# An antibody Fv against CutA, edit by edit

A lone tryptophan lies in a loop at this site on CutA, a divalent-cation tolerance protein from Planctomycetia, beside helices rich in charged side chains.

Target: MKISRITFTIDNLEKGEKIASELLERRWIACVQVCAPIQSVYRWKGKMEHSKEWKFDLKTTLEGTPSVVQFIRENHSYEVPEILTEETISANPEFSQWILEECSGL

Starting Fv: VH: QVHLQQSGAELLRPGTSVKMSCKASGYISKRDRIGWTKQRPGHGLEWIGDINLSSGITNYNEKFKGKATLTADKSSSTAYMQFSSLTSEDSAIYYCARTDYDIVDDTLDYYWGQGTSVTVSS VL: DIILTQDELSNPVTSGESVSISCRSSKSLKSLWLKERLNWFLQRPGQSPQLLIYLVSNRASGVSDRFSGSGSGTDFTLEISRVKAEDVGVYYCQQYRGMKATFGGGTKLEIK

Structure prediction before any mutation:
């Protein structure tokens, strides 16, 4: 059974934690890794921008991915948030099975 | 200003089904959910489930899975609940309620409809 | 499943007095990063329920400051000061952890 990895970035740790915690409470994701603060660098409206962000790394099912992405969009503070999804090619079978079992809210 | 209008009273026979409606007026956010709650005469409130009006994603009380079916029509801002295989135990007032819970800002708007009376008699 | 238990009030309340209504949860409502999701509703005779308090202690818009909520974990309280005739009805606590709600059994408030 294939699993999905979803990442998003946000400039407020508390807001990202609330988003991840709700997804956990609903059992829409199995786990989250909250990465140490990162420096984001990007071009926006012709200017080079710098910001401090946190990267959130979520694990869920392929079937649950659209709902998780929608929830992040609905609750994100950015108008155009960075949200990326990746389907795993392979994983530790016991870990993949655990993710499937924990994602019972969908 | 938020207003919920529920469909009218129903008198039904056992073994049939019923479909109730709950129409929301005003602005509908992507967070808005319509929840359904059962109240039998002389009893408390029992949550059945809810549905997000924008996404159609449902969430059920396990007790009502298979008994209740929640749907939504986004274009008309209307939620529906269908109850199947009716018995006298299904005689109750059924409330819909609209919630808008912003988990980030910790705000909640929670408004109830007027209720739909369902009577199941042989 | 999370079960909410509400005690009955033993006697009707005298107008102008204060009353406390309890709600006990079978499981802690504490979360790592989320506020505790406990609401209080009033259902007046013949009416739909009305939200009074959300997230344990926040008054809903338009609700009198005579209503206050408190508590944490498994024990929660609704306080009603200077009880009035309009406060008559049934008070329900509700939890909605993981967006799956349950209600307490209700506490009837009567005035003498």
């Amino acid at each position: 059974m294939k699993i999905s990895r979803i990442t998003f970035t946000i400039d407020n740790l508390e807001k990202g934690e609330k988003i991840a915690s709700e997804l956990l409470e609903r059992r829409w994701i199995a786990c989250v890794q909250v990465c140490a603060p990162i420096q984001s660098v990007y071009r926006w409206k012709g200017k080079m921008e710098h910001s401090k962000e946190w990267k959130f790394d979520l694990k869920t099912t392929l079937e649950g991915t659209p709902s998780v992405v929608q929830f992040i969009r609905e609750n994100h503070s950015y108008e155009v948030p960075e949200i990326l999804t990746e389907e795993t090619i392979s994983a530790n079978p016991e870990f993949s099975q655990w993710i499937l079992e924990e994602c019972s809210g969908l | 200003q938020v207003h919920l209008q529920q469909s009218g009273a129903e008198l039904l026979r056992p073994g049939t089904s019923v479909k109730m409606s709950c129409k929301a007026s005003g602005y509908i956010s992507k967070r808005d959910r319509i929840g359904w709650t059962k109240q039998r005469p002389g009893h408390g409130l029992e949550w059945i489930g809810d549905i997000n009006l924008s996404s159609g994603i449902t969430n059920y009380n396990e007790k009502f899975k298979g008994k209740a079916t929640l749907t939504a029509d986004k274009s008309s801002s209307t939620a529906y609940m269908q109850f199947s295989s009716l018995t006298s135990e299904d005689s109750a007032i059924y409330y819909c309620a609209r919630t808008d819970y912003d988990i980030v800002d910790d705000t909640l708007d929670y408004y109830w409809g007027q209720g739909t009376s369902v009577t199941v008699s042989s | 499943d999370i079960i909410l238990t509400q005690d009955e009030l033993s006697n009707p309340v005298t107008s102008g007095e204060s009353v406390s209504i309890s709600c006990r949860s079978s499981k802690s409502l504490k979360s790592l990063w989320l506020k505790e999701r406990l609401n209080w509703f009033l259902q007046r005779p013949g009416q739909s329920p009305q939200l009074l308090i959300y997230l344990v202690s926040n008054r809903a818009s338009g609700v009198s400051d005579r209503f206050s909520g408190s508590g944490s974990g498994t024990d929660f309280t609704l306080e009603i000061s200077r009880v009035k005739a309009e406060d008559v009805g049934v008070y329900y606590c509700q939890q909605y952890r993981g967006m799956k709600a349950t209600f307490g059994g209700g506490t009837k408030l009567e005035i003498k």

Every structure here was computed, and each edit's effect was inferred from the modelled interface, with nothing measured. Numbering is sequential along each chain rather than by an antibody scheme. Binder residues carry VH or VL; unprefixed residues are the target's.

## VL S31->A and VL M99->G

VL S31 in CDR-L1 hydrogen-bonded to E25, and VL M99 in CDR-L3 packed against R26. The mutant's complex was predicted to be tighter than the starting one, and both edits were kept. The alanine rested on E25, the glycine only grazed E22 and R26, and VH gained contacts with Q70 and the H76 backbone. Smaller side chains may have let the Fv settle differently.

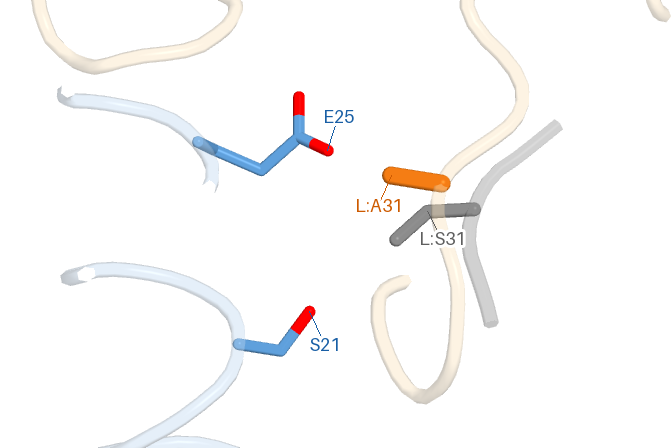
VL S31->A near S21 and E25, with the old side chain gray, the new one orange and target residues blue. Here and below, any dashes link polar atoms that lie close in one sampled model; the text counts only contacts that most of the models share.

## VH I103->Y and VL L34->N

VH I103 in CDR-H3 lay against E22, F71 and N75, and VL L34 in CDR-L1 against K18 and S21. These edits were predicted to weaken binding. The tyrosine hydrogen-bonded to R26 but left N75, the asparagine bonded to S21 and the K18 backbone, and neighboring CDR-L1 contacts disappeared. The new bonds perhaps failed to repay the loss of aliphatic packing.

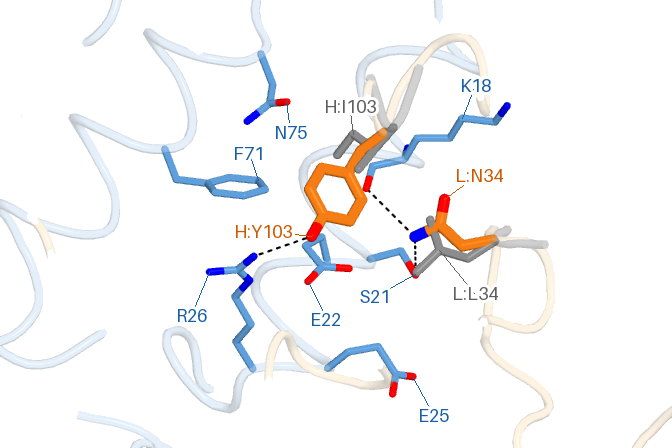
VH I103->Y and VL L34->N among K18, S21, R26, F71 and N75.

## VH V104->L and VL W33->Y

VH V104 touched K15 and made a backbone hydrogen bond to K18, while VL W33 lay on E17 and S21. With these edits, predicted binding was enhanced, and the mutant became the running best. The tyrosine kept the tryptophan's partners, and the leucine additionally reached I19 and S77, so its extra length plausibly helped.

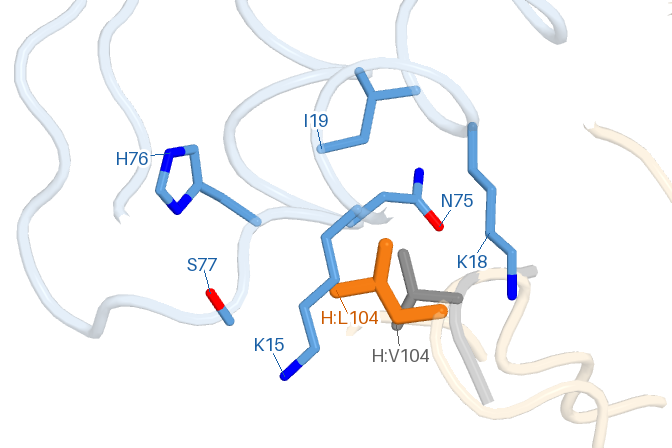
VH V104->L beside K15, K18, I19 and S77.

## VH K30->R and VL G99->R

VH K30 in CDR-H1 packed on E74 and hydrogen-bonded to the backbone of R73 and H76; VL G99 hardly met the target. The modelled complex was looser than with the running best. VH R30 lost those bonds, and VL R99 lay against W28 and R26, where like charges may have repelled.

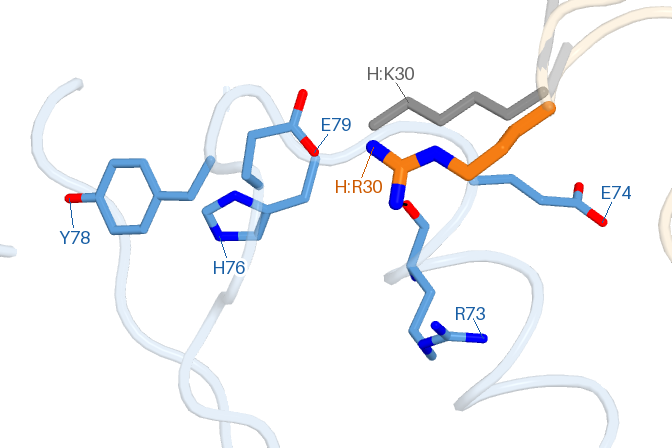
VH K30->R near R73, E74, H76 and Y78.

## VH K30->R and VL A31->V

The same lysine was replaced, this time along with VL A31, which rested on E25. The pair was predicted to leave binding about as it was, and was not adopted. Here VH R30 bonded to the backbone of R73, E74 and H76, and the valine still touched E25. Arginine could apparently serve here, casting suspicion on VL R99 in the previous mutant.

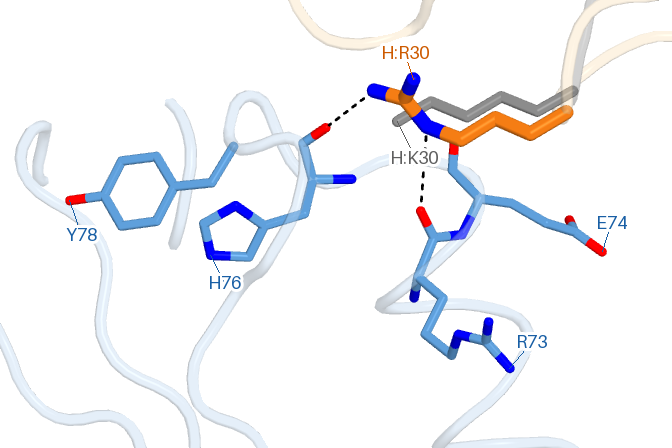
VH K30->R beside R73, E74 and H76.

## VH L104->Y and VL L32->F

VH L104 packed against K15, I19 and S77, and VL L32 bonded to S21 through its backbone. Expected binding was reduced. The phenylalanine preserved that bond, but the tyrosine gave up I19, S77 and the K18 backbone bond in favor of N75. Its ring was probably a poor fit for the leucine's space.

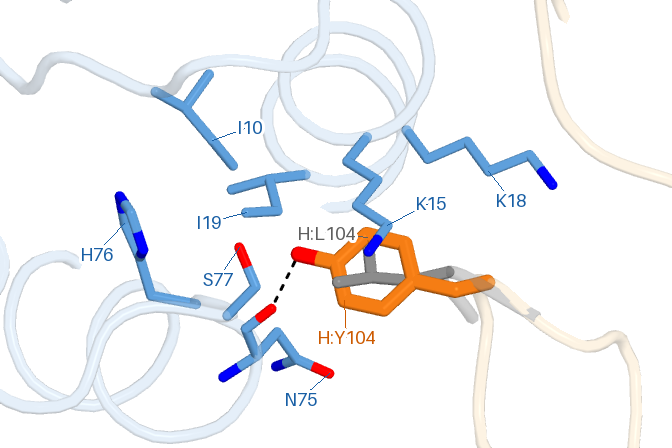
VH L104->Y among K15, K18, I19, N75 and S77.

## VH R31->F and VH S55->E

VH R31 only brushed E74 and N75, whereas VH S55 in CDR-H2 touched Q70 and hydrogen-bonded to E74. The complex was likely looser than the running best's, by prediction. The phenylalanine made little contact, the glutamate lost the E74 bond, and VH K30 released R73. Replacing a hydrogen-bond donor with an acid beside E74 was the likelier cost.

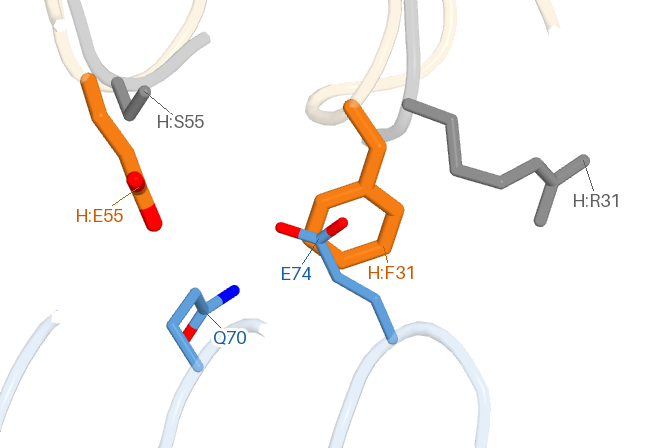
VH S55->E and VH R31->F near Q70 and E74, with the old binder laid onto the new pose.

## VH R31->N, VL R37->H and VL G99->R

VL R37 in CDR-L1 formed a salt bridge with E22; VH R31 and VL G99 were peripheral. These edits weakened predicted binding greatly. The Fv could not be placed reliably, so its contacts offered no explanation. Losing the bridge while adding positive charge near R26 was one possibility.

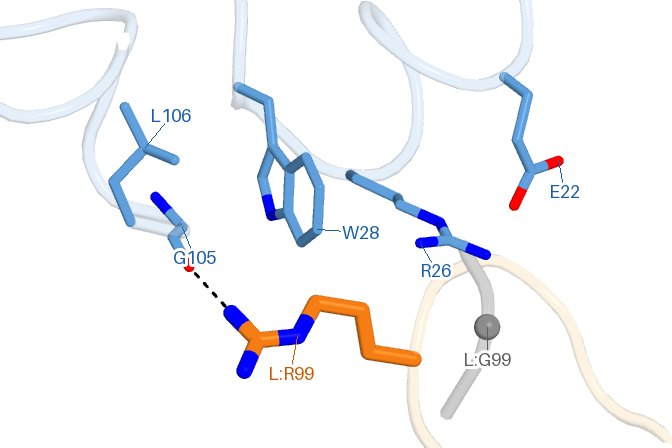
VL G99->R with E22, R26 and W28.

## VH I103->L and VH L104->V

VH I103 now contacted I19, F71 and N75, next to VH L104 on K15, I19 and S77. Predicted binding was roughly maintained, and the running best stood. VH L103 added K18 and E22, while the valine withdrew from I19 and S77. Gain and loss may have cancelled.

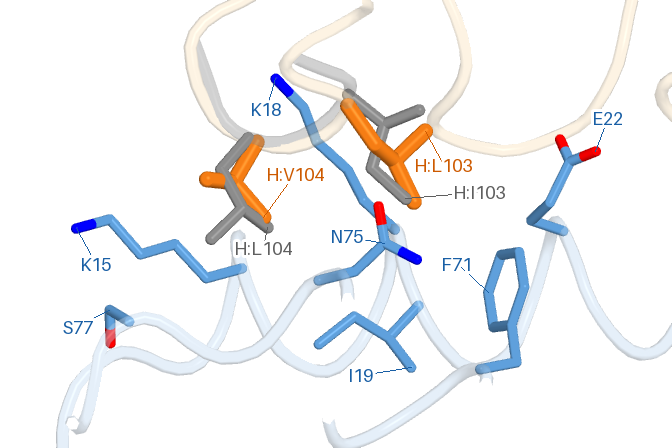
VH I103->L and VH L104->V among K15, K18, I19, F71 and N75.

## VL Y33->L and VL G98->Y

VL Y33 covered E17 and S21, and VL G98 in CDR-L3 skirted E22, E25 and R26. The modelled complex was about as tight as the running best's, so neither edit was kept. The leucine retained both partners and added K18, and the tyrosine met R26, amid mixed changes elsewhere. VL position 33 seemed not to require a ring.

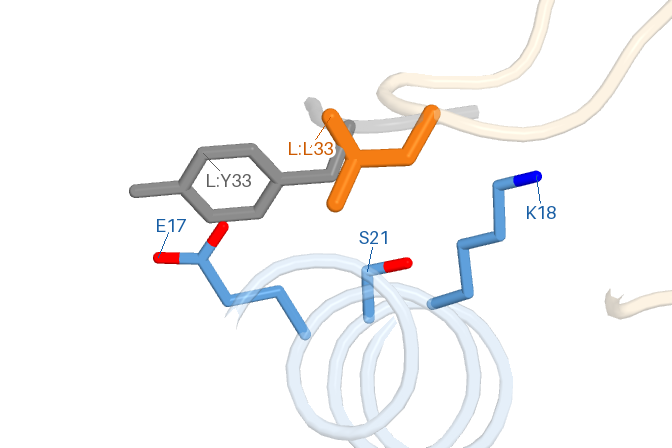
VL Y33->L against E17, K18 and S21.

## VH N52->S, VH L104->Y and VL G98->R

VH N52 in CDR-H2 and VL G98 were only marginally in contact, while VH L104 sat against K15, I19 and S77. The predicted effect was a large weakening. The serine bonded to E74, but the tyrosine again abandoned I19, S77 and the K18 bond. The arginine reached the E25 backbone and approached R27, so repulsion may have compounded poor packing.

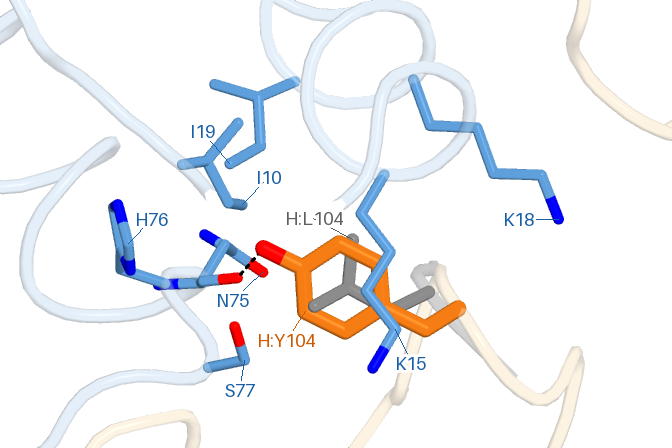
VH L104->Y near K15, I19, N75 and S77.

## VH K30->E and VL G98->I

VH K30 held the backbone of R73 and H76, and VL G98 contributed little contact. With these edits, computed binding was reduced. The glutamate formed a salt bridge with R73, and the isoleucine scarcely reached E25 or R26. The bridge was probably a poor trade, since a carboxylate cannot donate hydrogen bonds to backbone carbonyls.

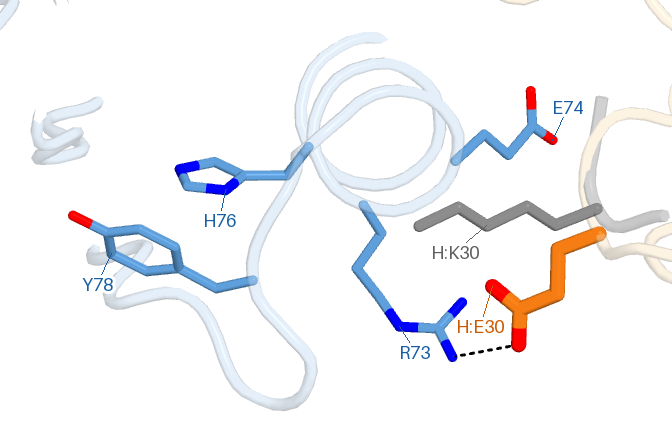
VH K30->E beside R73, E74 and H76.

## VH K30->N and VL R97->N

Here VH K30, with its backbone partners, was changed alongside VL R97 in CDR-L3, which was salt-bridged to E25. The predicted complex was looser. The asparagines barely reached E74 and E25, respectively. Both were presumably too short, and they lacked the positive charge, though their costs could not be separated.

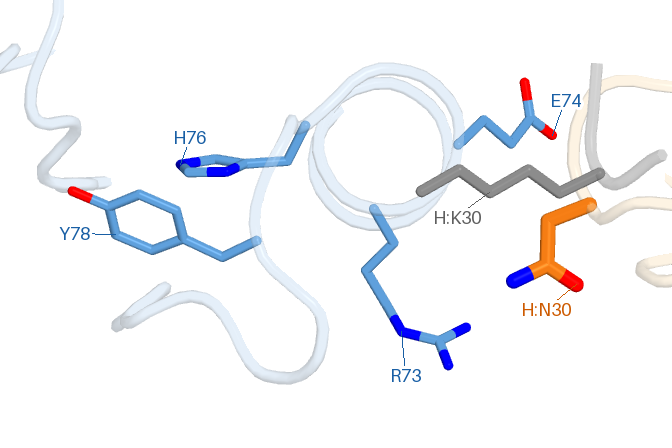
VH K30->N near R73, E74 and H76.

## VH K30->H and VL L34->R

VH K30 again started on R73, E74 and H76, and VL L34 on K18 and S21. These edits were predicted to weaken binding sharply. The histidine bonded to the E74 backbone in place of R73 and H76. The arginine left the leucine's patch for salt bridges with E22 and E25, and nearby CDR-L1 packing loosened. Those acids already had partners, so further bridges may have offered little.

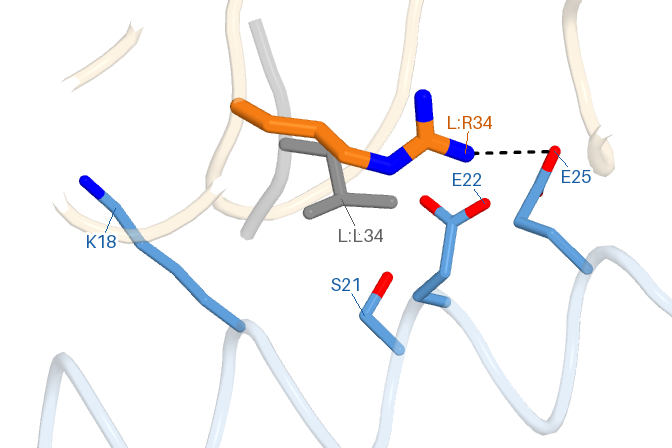
VL L34->R among K18, S21, E22 and E25.

## VH I103->L, VL Y33->F and VL G98->A

VH I103 touched I19, F71 and N75, VL Y33 touched E17 and S21, and VL G98 made only glancing contact. Predicted binding was enhanced, and all three edits were carried forward. The leucine added K18, the phenylalanine kept only E17, and the alanine nestled against E25 and R26. Modest nonpolar additions may have improved the fit, now with VH L104 still in place.

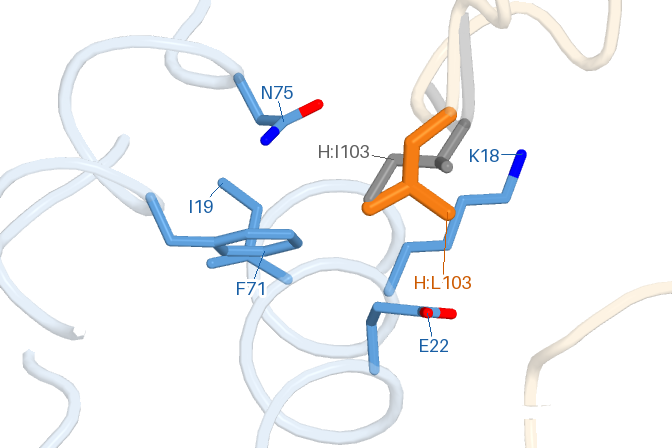
VH I103->L against K18, I19, F71 and N75.

## VH I57->S and VL R37->K

VH I57 in CDR-H2 packed on Q70, and VL R37 bridged to E22 but now lay close to R26. The modelled complex was tighter than with the running best, and both edits were kept. The serine hydrogen-bonded to E74, while the lysine preserved the bridge without crowding R26. Either the added bond or the eased repulsion could have been responsible.

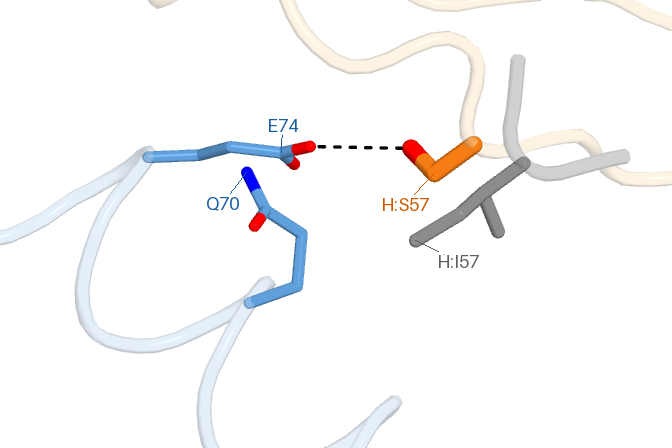
VH I57->S near Q70 and E74.

## What this target wants

That last mutant was the best overall, with a confidently modelled interface and predicted binding far stronger than at the start.

Final Fv: VH: QVHLQQSGAELLRPGTSVKMSCKASGYISKRDRIGWTKQRPGHGLEWIGDINLSSGSTNYNEKFKGKATLTADKSSSTAYMQFSSLTSEDSAIYYCARTDYDLLDDTLDYYWGQGTSVTVSS VL: DIILTQDELSNPVTSGESVSISCRSSKSLKALFLKEKLNWFLQRPGQSPQLLIYLVSNRASGVSDRFSGSGSGTDFTLEISRVKAEDVGVYYCQQYRAGKATFGGGTKLEIK

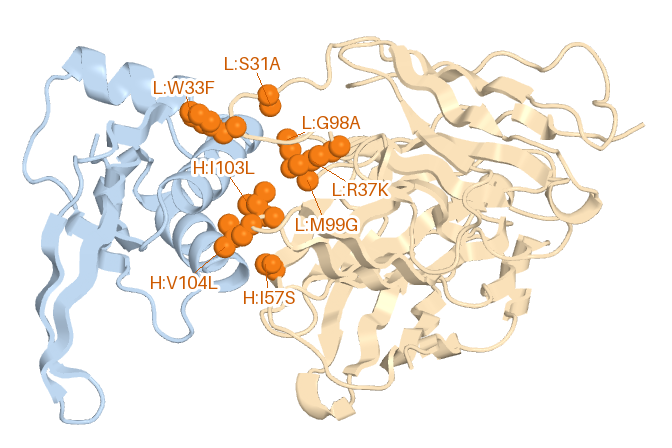
The whole final complex, with the target pale blue, the binder pale orange and side chains that differ from the start as orange spheres.

Because edits always came together, preferences at single positions remain inferences. The predictions favor an aliphatic center, with leucines at VH 103 and 104 covering K15, K18, I19 and F71, and VL L34 on K18 and S21. VL 33 accepted several hydrophobic side chains against E17, and small residues suited VL 31, 98 and 99 beside E25 and R26.

Around that center, they favor a long basic side chain at VH 30 for the backbone near H76, and small hydrogen-bond donors at VH 55 and 57 for E74. Salt bridges completed the modelled interface: VH R33 to E74, VH D106 to K18, VL K37 to E22 and VL R97 to E25.

The predictions argue against tyrosine at VH 103 or 104, polar replacements for VL L34, acids at VH 30 or 55, and added arginines near R26 and R27. New hydrogen bonds and salt bridges generally failed to improve predicted binding when they displaced the central packing.